Engineer: The target is a bacterial acyl carrier protein: MSNVEERVKKIVAEQLGVKPEDMVNANDSSFVDDLGADSLDTVELVMALEEEFECEIPDDEAEKITTVQQAIDYVTKNAS

The starting antibody Fv is: VH: QVQLVQSGAEVKKPGASVKVSCKGSGYTFTGEGIHWVRQAPGQRLEWIGEILPGVGRAKYNQKFKGRVTLTVDISASTAYMELSSLRSEDTAVYYCARLGITTRDFTTIWGQGTLVTVSS VL: DVVMTQSPLSLPVTPGEPASISCRSSQSVLLGNRMNLLNWYLQKPGQSPQLLIYGASNRASGVPDRFSGSGSGTDFTLKISRVEAEDVGVYYCMQSLKSQYTFGQGTKVEIK

The predicted pose of the binder on its target:
């Protein structure tokens, strides 16, 4: 598990109340449809990712980030 | 085009139940929550609850807990709100909506509303 | 519950003049010292509500520049720099920071 992947999964687990062991194989999991994120959860998740990785996630990009892997991919491409 | 289309107006007696449908089209039905909001005549908008279609989990305003049930039929792209033990104060227009918090208005869509009238 | 209080509740306006609507929340709606989870909606006569402003100050797509939002924490303002006839309707603020989302009473804007 890459450093970025590990850090993203830790944030997702903390924000959505998912057990760490359930995150190991959750790369293709949808935040809403699989992990049960509600509207507020998605706001808080995006903010936590921006803070952890010191990057900006504009609203139109945030809408495209619906799975754990998509969050990993975005941060990998856009974090300094 | 993205739409939420609701079932027609209902007239009910006190003590009855009503079930309002909300059919989505033009977007992926799962992936975002469906909210229900009502507006009694001359009153403010009032949030009823939210259902996450993918996981089938609902959250309710405590005012309505025990009387409202939110469900979905994913194969029909339709959400339902059932309100039981109707009272005259439940007379209102009921809306289904996608309430985007972090996103622009293109994720914010309201159904046309369903008038439910409760009269003896 | 977070109580949202709007002022005024009725706002007769002359076309071309400015209008201002206040919304106060009983608790802060500021998330993480950076994002106010406060929306403004307009419900035109006979229509469903439509989003005008999100995050206290961001105009939704297609909303004219004459609409602006400001404020933070507990005190918010919607301004219309020059009211037009099509702006009549009821304006609502809504908070979405607390899970039981709540709306203000509404401000009815009408031509006098």
């Amino acid at each position: 598990m890459s450093n970025v992947e590990e850090r993203v999964k830790k944030i997702v687990a903390e924000q959505l109340g998912v057990k760490p062991e359930d995150m190991v194989n959750a790369n293709d999991s949808s935040f809403v449809d699989d992990l049960g994120a509600d509207s507020l959860d998605t706001v808080e998740l995006v903010m936590a990712l921006e803070e952890e990785f010191e990057c900006e996630i504009p609203d139109d990009e945030a809408e495209k980030i619906t799975t754990v892997q998509q969050a990993i991919d975005y941060v990998t491409k856009n974090a300094s | 085009q993205v739409q939420l289309v609701q079932s027609g107006a209902e007239v009910k007696k006190p003590g009855a139940s009503v079930k309002v449908s909300c059919k989505g089209s033009g977007y992926t039905f799962t992936g975002e929550g469906i909210h229900w909001v009502r507006q009694a005549p001359g009153q403010r908008l009032e949030w009823i609850g939210e259902i996450l279609p993918g996981v089938g989990r609902a959250k309710y305003n405590q005012k309505f807990k025990g009387r409202v049930t939110l469900t979905v039929d994913i194969s029909a792209s339709t959400a339902y709100m059932e309100l039981s033990s109707l009272r005259s104060e439940d007379t209102a227009v009921y809306y289904c909506a996608r309430l985007g918090i972090t996103t622009r208005d293109f994720t914010t869509i309201w159904g046309q509303g369903t008038l439910v009238t409760v009269s003896s | 519950d977070v109580v949202m209080t709007q002022s005024p509740l009725s706002l007769p306006v002359t076309p071309g003049e400015p209008a201002s609507i206040s919304c106060r929340s009983s608790q802060s709606v500021l998330l993480g010292n950076r994002m106010n989870l406060l929306n403004w909606y307009l419900q035109k006569p006979g229509q469903s509500p439509q989003l005008l402003i999100y995050g206290a100050s961001n105009r939704a797509s297609g909303v004219p520049d004459r609409f602006s939002g400001s404020g933070s924490g507990t005190d918010f303002t919607l301004k219309i720099s020059r009211v037009e006839a099509e702006d009549v309707g009821v304006y609502y603020c809504m908070q979405s920071l607390k899970s039981q989302y709540t709306f203000g009473q509404g401000t009815k804007v009408e031509i006098k």

Where do they meet?

Analyst: Nothing here has been made or tested; structures and binding effects alike are predictions. Numbering is sequential along each chain, and residues without a VH or VL label are the target's.

The site is acidic and mostly helical. CDR-H1 and CDR-H2 meet D33, D34 and the loop holding G36 and D38. CDR-H3 and CDR-L1 approach a hydrophobic patch of L40, V43 and M47, bordered by carboxylates including E44, E50, E51 and D59.

Engineer: Take VH L52I, VH V55F, VH T103K and VL R34I. What is at stake, and what happens?

Analyst: VH L52 rests on G36 and D38, and VH V55 on D33, D34 and G36. VH T103 has no steady partner, while VL R34 lies against M47 and salt-bridges E50. Predicted binding is weaker, with no reliable pose. Losing a positive charge beside E50 may contribute.

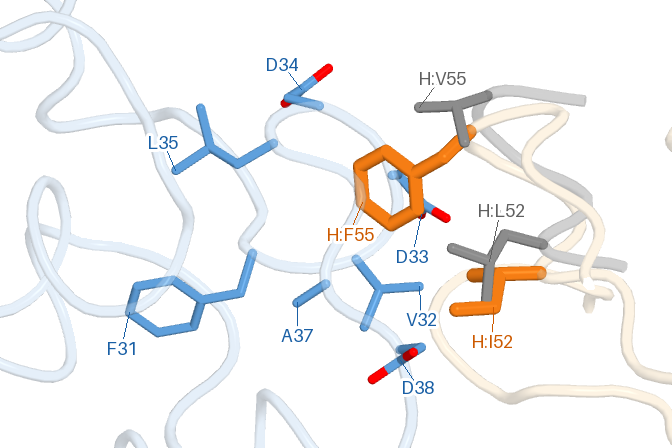
VH V55F and VH L52I are overlaid on the earlier pose near target D33, D34 and D38, with old side chains gray, new ones orange and target residues blue. Here and below, any dashes link polar atoms that lie close in one sampled model; the text follows the consensus of the predictions, so the two can differ.

Engineer: What about VH G31S, VH R57K, VH I101L and VH T103I?

Analyst: The VH G31 backbone hydrogen-bonds to D33, VH R57 bonds to the G36 backbone, and VH I101 grazes S39. Predicted affinity decreases. The variant's placement is uncertain, so contacts cannot explain why.

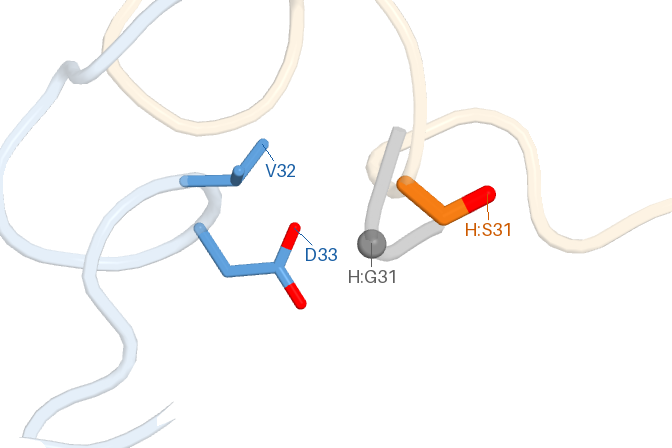
VH G31S is shown beside target V32 and D33.

Engineer: And VH V55T with VL R34I, VL M35L and VL L97F?

Analyst: Alongside the VL R34 salt bridge, VL M35 covers V43 and M47, and VL L97 just reaches L40. This variant underperforms in silico and has no dependable pose. Disturbing the CDR-L1 contacts around M47 and E50 is a plausible cause.

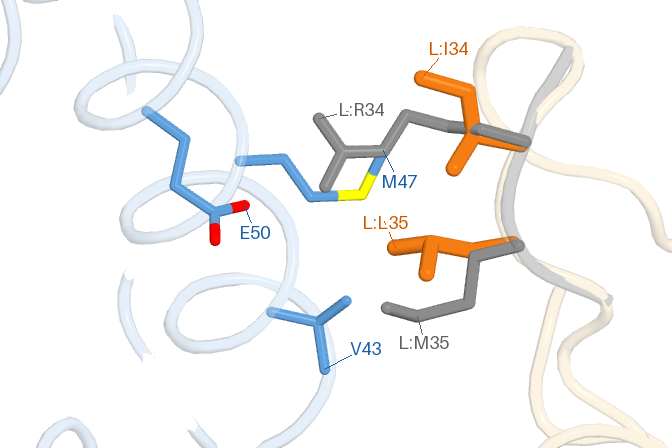
VL R34I and VL M35L are overlaid on the earlier pose near target V43, M47 and E50.

Engineer: How do VH G54Y, VH K59F, VL L37F and VL L97F fare?

Analyst: VH K59 salt-bridges D38, VH G54 brushes D33, and both VL leucines skim L40. Predicted binding is much weaker. No pose is trustworthy, but the added rings may crowd the interface, and phenylalanine cannot pair with a carboxylate.

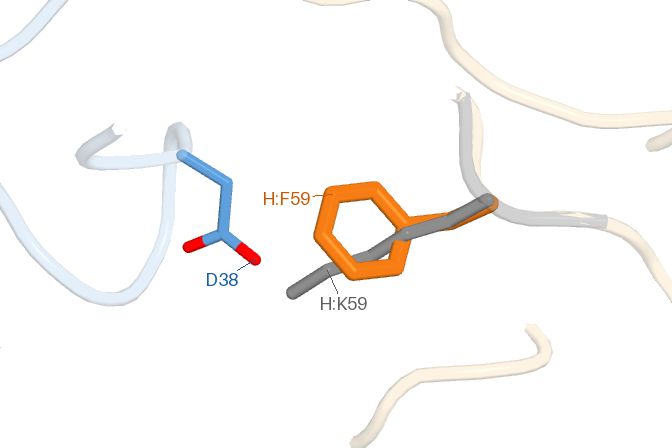
VH K59F is overlaid on the earlier pose beside target D38.

Engineer: Consider VH T107A, VL L37Y and VL Y54F.

Analyst: VH T107 lightly touches E63, VL L37 skims L40 and V43, and the framework residue VL Y54 hydrogen-bonds to D59. The predicted effect is strongly negative, and the pose is unresolved. Possible causes are the missing hydroxyl at VL 54 and, again, a ring at VL 37.

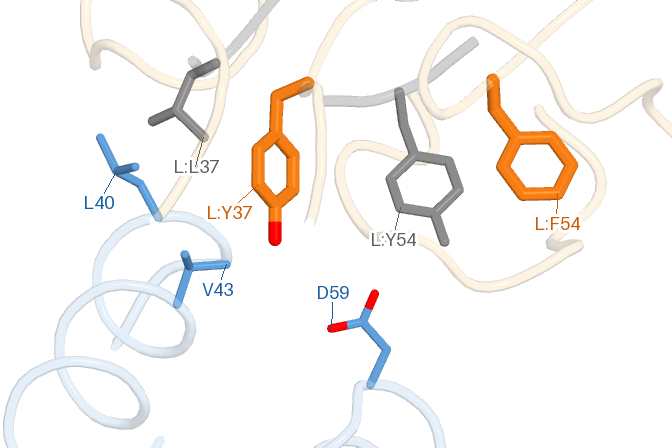
VL L37Y and VL Y54F appear with target L40, V43 and D59.

Engineer: What comes of VH T30S, VH E50Y and VH V55R?

Analyst: VH T30 hydrogen-bonds to D33, also a partner of VH V55, and VH E50 sits near the like-charged D38. The variant is a poorer predicted binder. Its charge changes look suited to an acidic site, and without a reliable pose the loss stays unexplained.

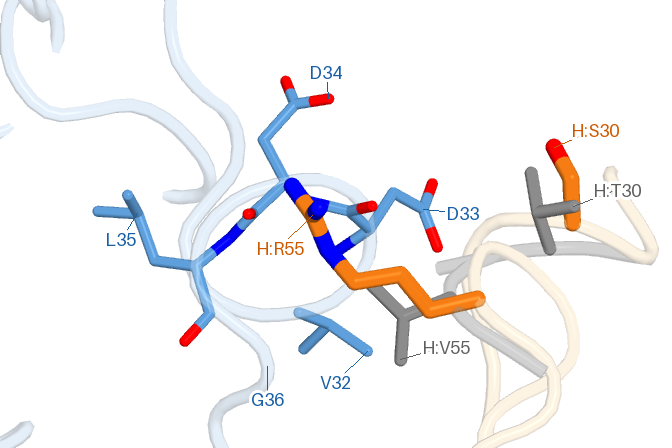
VH V55R and VH T30S are overlaid on the earlier pose near target D33, D34 and G36.

Engineer: Suppose the mutations are VH V55L, VH I101M, VH T107I and VL Y101S.

Analyst: Apart from VH V55, these are marginal contacts: VH I101 with S39, VH T107 with E63, and VL Y101 with L40. Predicted affinity decreases, with no clear pose to suggest a reason. The starting Fv remains the working design.

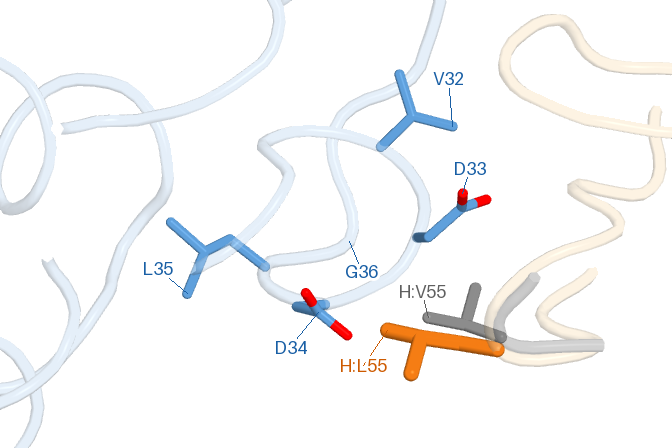
VH V55L is shown near target D33, D34 and G36.

Engineer: What about VH G31S, VH G54S, VH T103N and VL G32R?

Analyst: Both VH glycines meet D33, while VH T103 and VL G32 have no steady partners. Predicted binding is stronger, and this becomes the working design.

VL R32 lies along M47 and A48 and salt-bridges E51. Arginine probably suits this spot because its long stem covers nonpolar surface while its tip reaches the acidic rim. VH S54 hydrogen-bonds to the V32 backbone and rests against D33. VH S31 and VH N103 make only faint contacts, and VH F106 leaves E63. No mutation is isolated, so none takes sole credit.

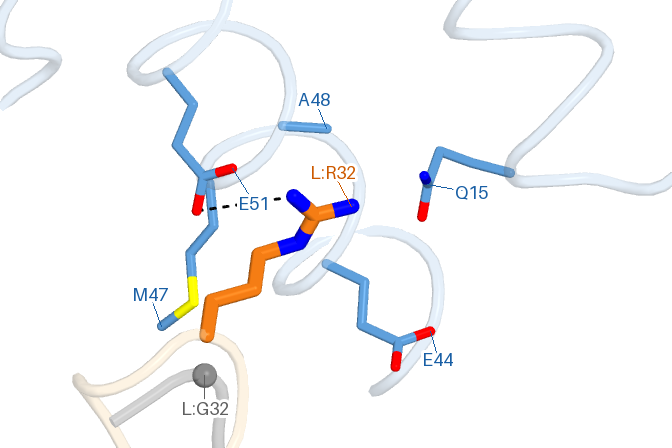
VL G32R appears with target M47, A48 and E51.

Engineer: From there, what do VH I101P, VH T102D, VH N103L and VL S96D do?

Analyst: VH T102 sits against L40 and V43, VH I101 and VL S96 graze L40, and VH N103 grazes D59. Predicted affinity decreases sharply, leaving no credible pose. Aspartates probably fit badly beside a hydrophobic patch on an acidic protein, and proline may distort CDR-H3.

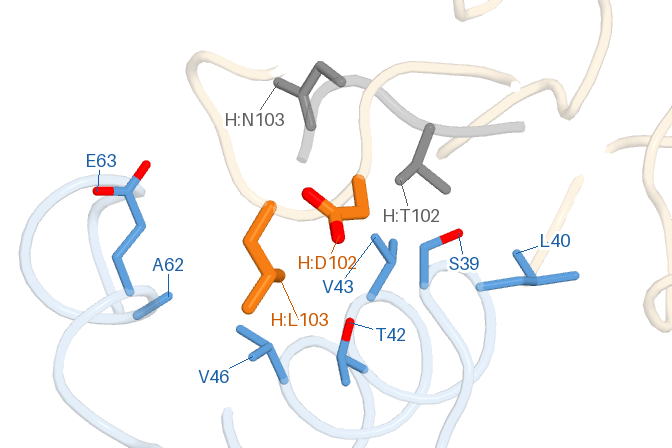
VH T102D and VH N103L are shown near target L40, V43 and E63.

Engineer: And VH R57K, VH G100V and VH N103M?

Analyst: VH R57 hydrogen-bonds to the L35 and G36 backbones, VH G100 has no steady contact, and VH N103 only brushes D59. This is a far better predicted binder, and all three mutations enter the working design.

VH M103 spreads across V43, M47 and D59, suggesting that a long, flexible, nonpolar side chain fits here. VH V100 skims S39, and VH E32 settles against D38 and S39. The gain comes even though VH K57 makes no lasting contact and VH K59 loses salt bridges to D38 and D41.

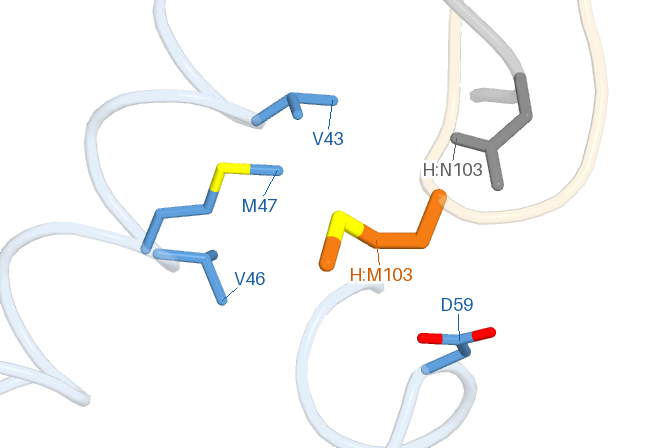
VH N103M appears with target V43, M47 and D59, with the old binder overlaid on the new pose.

Engineer: How about VH E32Y, VH V55T, VH M103L and VH R104L?

Analyst: VH E32 hydrogen-bonds to the side chain and backbone of S39, VH V55 rests on G36, and VH M103 and VH R104 both meet D59. The variant underperforms in silico. VH Y32 loses steady contact, VH T55 touches only lightly, and VH L103 trades M47 for V46, though VH L104 keeps D59. The lost S39 bonds may outweigh the restored bridge from VH K59 to D38.

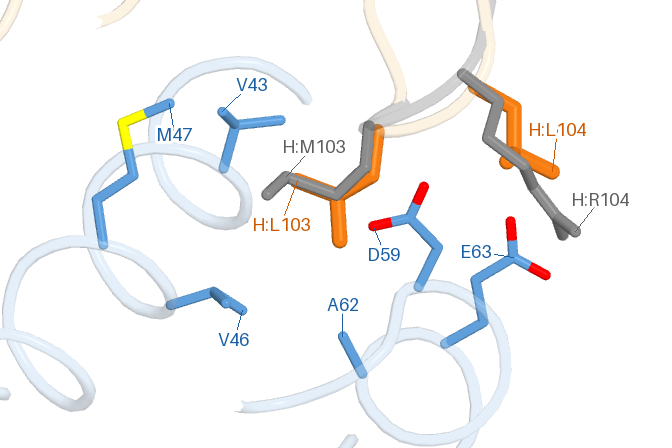
VH M103L and VH R104L are shown with target V43, V46, M47 and D59.

Engineer: What follows from VH V55T, VH V100E, VH I101L and VL S96L?

Analyst: VH I101 now lies against S39 and L40, its backbone bonded to S39. VH V100 skims S39, and VL S96 skims L40. Predicted affinity is essentially unchanged, so the working design stays. VH L101 keeps the backbone bond and reaches V43, while the other mutated positions keep their contacts, which may explain the tolerance.

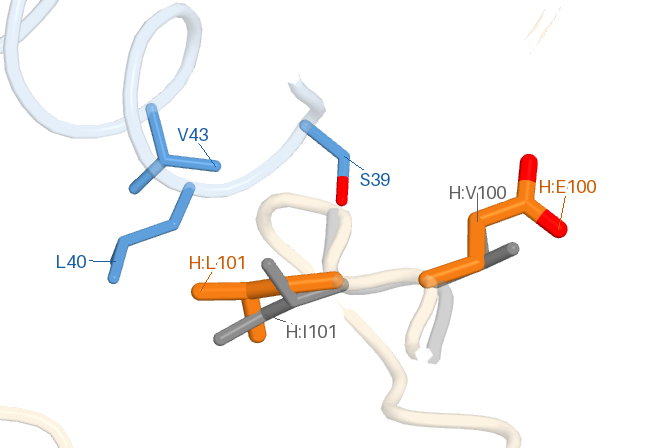
VH I101L and VH V100E appear beside target S39, L40 and V43.

Engineer: Take VH S54M, VH V55L, VH M103N and VL M35V.

Analyst: VH S54 bonds to the V32 backbone, VH V55 meets G36, and both methionines cover V43 and M47. Predicted binding is much weaker. VH M54 loses the hydrogen bond, VH L55 shifts to D33 and D34, VH N103 hardly reaches V43, and VL V35 keeps only M47. Uncovering the hydrophobic patch probably contributes, and regained VH K59 salt bridges do not compensate.

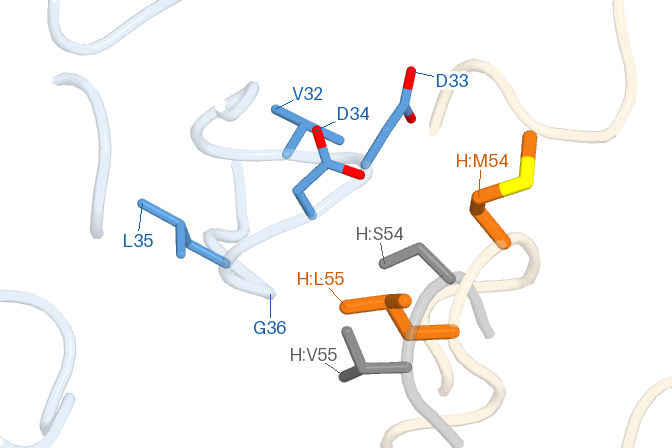
VH V55L and VH S54M are shown near target V32, D33, D34 and G36.

Engineer: What about VH L52I, VH I101L, VL N33G and VL S96I?

Analyst: VH L52 rests on G36 and VH I101 on S39 and L40. VL N33 has no steady partner, and VL S96 brushes L40. Predicted affinity increases, making this the working design.

VH I52 adds contact with D38, and VH L101 spans L40 and V43, while the VL mutations add no contacts. Better packing may help, but VH I101L also appears in the earlier neutral variant, so it cannot simply be credited.

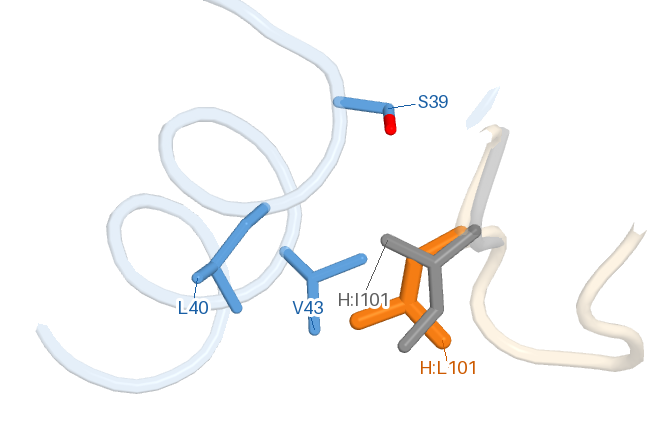
VH I101L appears with target S39, L40 and V43.

Engineer: How do VH T30L, VH L99Y, VH L101N and VL R32S compare?

Analyst: VH T30 grazes V32 and D33, and VH L99 grazes S39. VH L101 covers L40 and V43, and VL R32 pairs with E51. The predicted effect is strongly negative. With no dependable pose, I can only suspect the polar asparagine at the hydrophobic patch and the removed arginine.

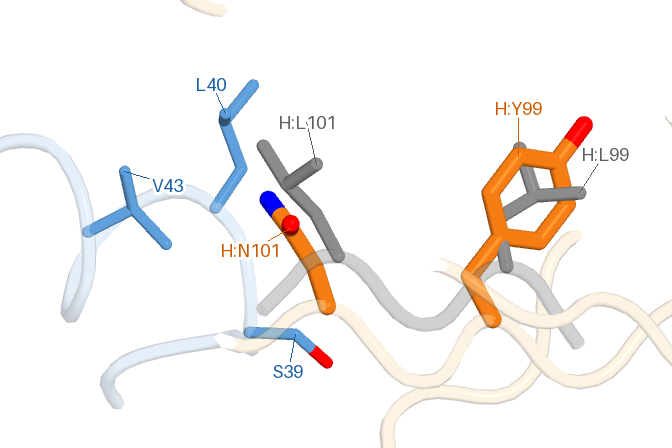
VH L101N and VH L99Y are shown beside target S39, L40 and V43.

Engineer: Consider VL L31Y, VL R32N, VL I96W and VL Y101I.

Analyst: VL L31 lies on E44 and M47, next to VL R32 on M47, A48 and E51. The other two skim L40. Predicted binding is weaker. VL Y31 gains hydrogen bonds to Q15 and the E44 backbone, and VL W96 meets L40 and E44. However, VL N32 loses the salt bridge and VL I101 loses contact, which may outweigh those additions.

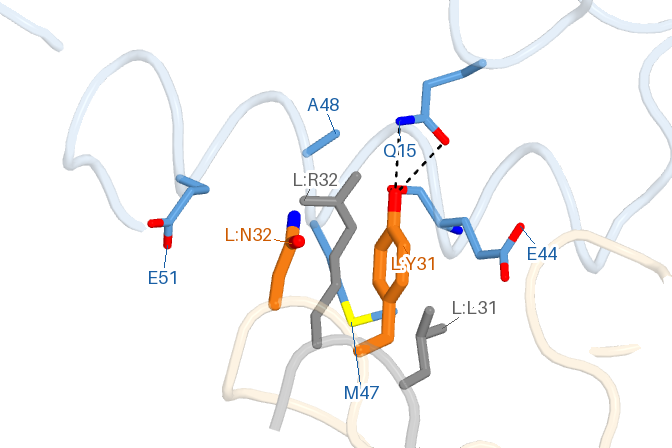
VL L31Y and VL R32N appear with target Q15, E44, M47 and E51.

Engineer: And VH V100T, VH T102S and VL R32S?

Analyst: VH V100 brushes S39, VH T102 brushes V43, and VL R32 bridges to E51. The result is a poorer predicted binder. The VH contacts stay faint, whereas VL S32 keeps M47 but loses A48 and E51. That points to the arginine's reach and charge, without proving it.

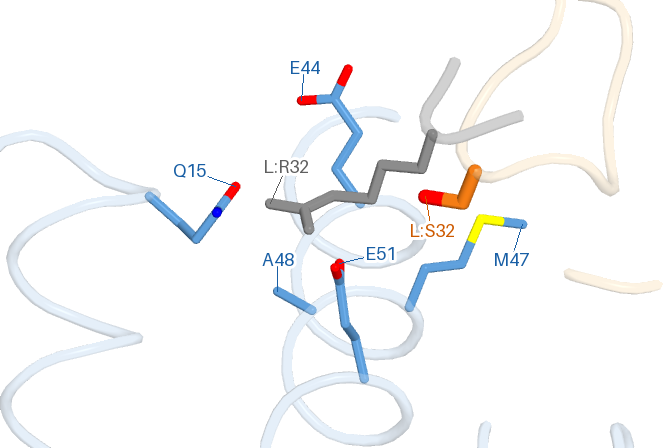
VL R32S is shown near target M47, A48 and E51.

Engineer: What happens with VH V55K, VH L99F, VL L31Y and VL I96V?

Analyst: VH V55 meets G36, VL L31 covers E44 and M47, VH L99 skims S39, and VL I96 skims L40. Predicted affinity decreases steeply. Yet VH K55 gains a hydrogen bond to the D34 backbone, VL Y31 gains one to Q15, and the others keep their light contacts. The contacts do not explain this loss.

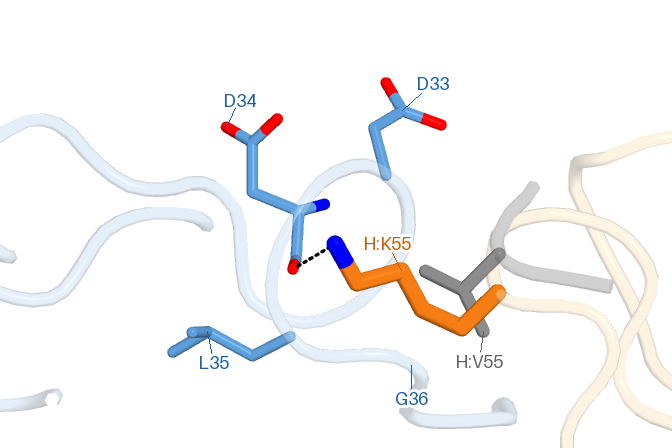
VH V55K appears beside target D33, D34 and G36.

Engineer: Which design is best overall?

Analyst: The working design, a far better predicted binder than the start, with a confidently modelled interface. Its VH carries G31S, L52I, G54S, R57K, G100V, I101L and T103M, and its VL carries G32R, N33G and S96I.

Its sequence is: VH: QVQLVQSGAEVKKPGASVKVSCKGSGYTFTSEGIHWVRQAPGQRLEWIGEIIPSVGKAKYNQKFKGRVTLTVDISASTAYMELSSLRSEDTAVYYCARLVLTMRDFTTIWGQGTLVTVSS VL: DVVMTQSPLSLPVTPGEPASISCRSSQSVLLRGRMNLLNWYLQKPGQSPQLLIYGASNRASGVPDRFSGSGSGTDFTLKISRVEAEDVGVYYCMQILKSQYTFGQGTKVEIK

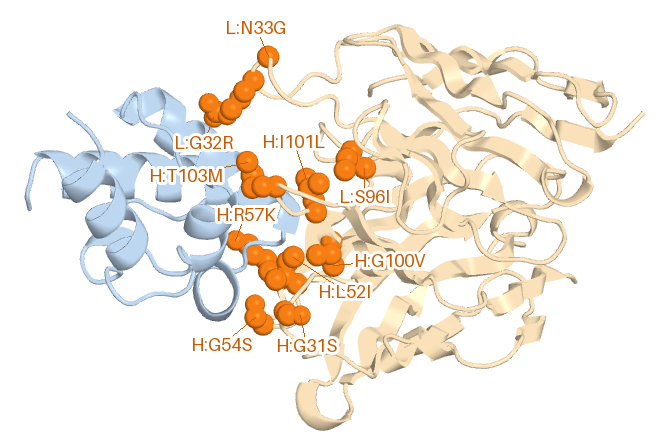
The whole final complex shows the target in pale blue and the binder in pale orange, with side chains that differ from the start as orange spheres.

Engineer: So what does this target want from a binder?

Analyst: The predictions favor nonpolar cover for L40, V43 and M47, supplied by VH L101, VH M103, VL L31, VL M35 and VL L37. Around it they favor arginines that reach the acidic rim: VL R32 to E51, VL R34 to E50, and VH R104 to E63. Compact VH I52 and VH V55 fit against G36, while VH S54 hydrogen-bonds to the V32 backbone and VH E32 to S39, despite the nearby charge of D38.

They disfavor aspartate or asparagine facing the hydrophobic patch, losing the CDR-L1 arginines, larger residues at VH 55, and rings at VH 99, VL 31 or VL 37. These lessons are inferred from grouped mutations, and extra hydrogen bonds or salt bridges alone do not ensure stronger predicted binding.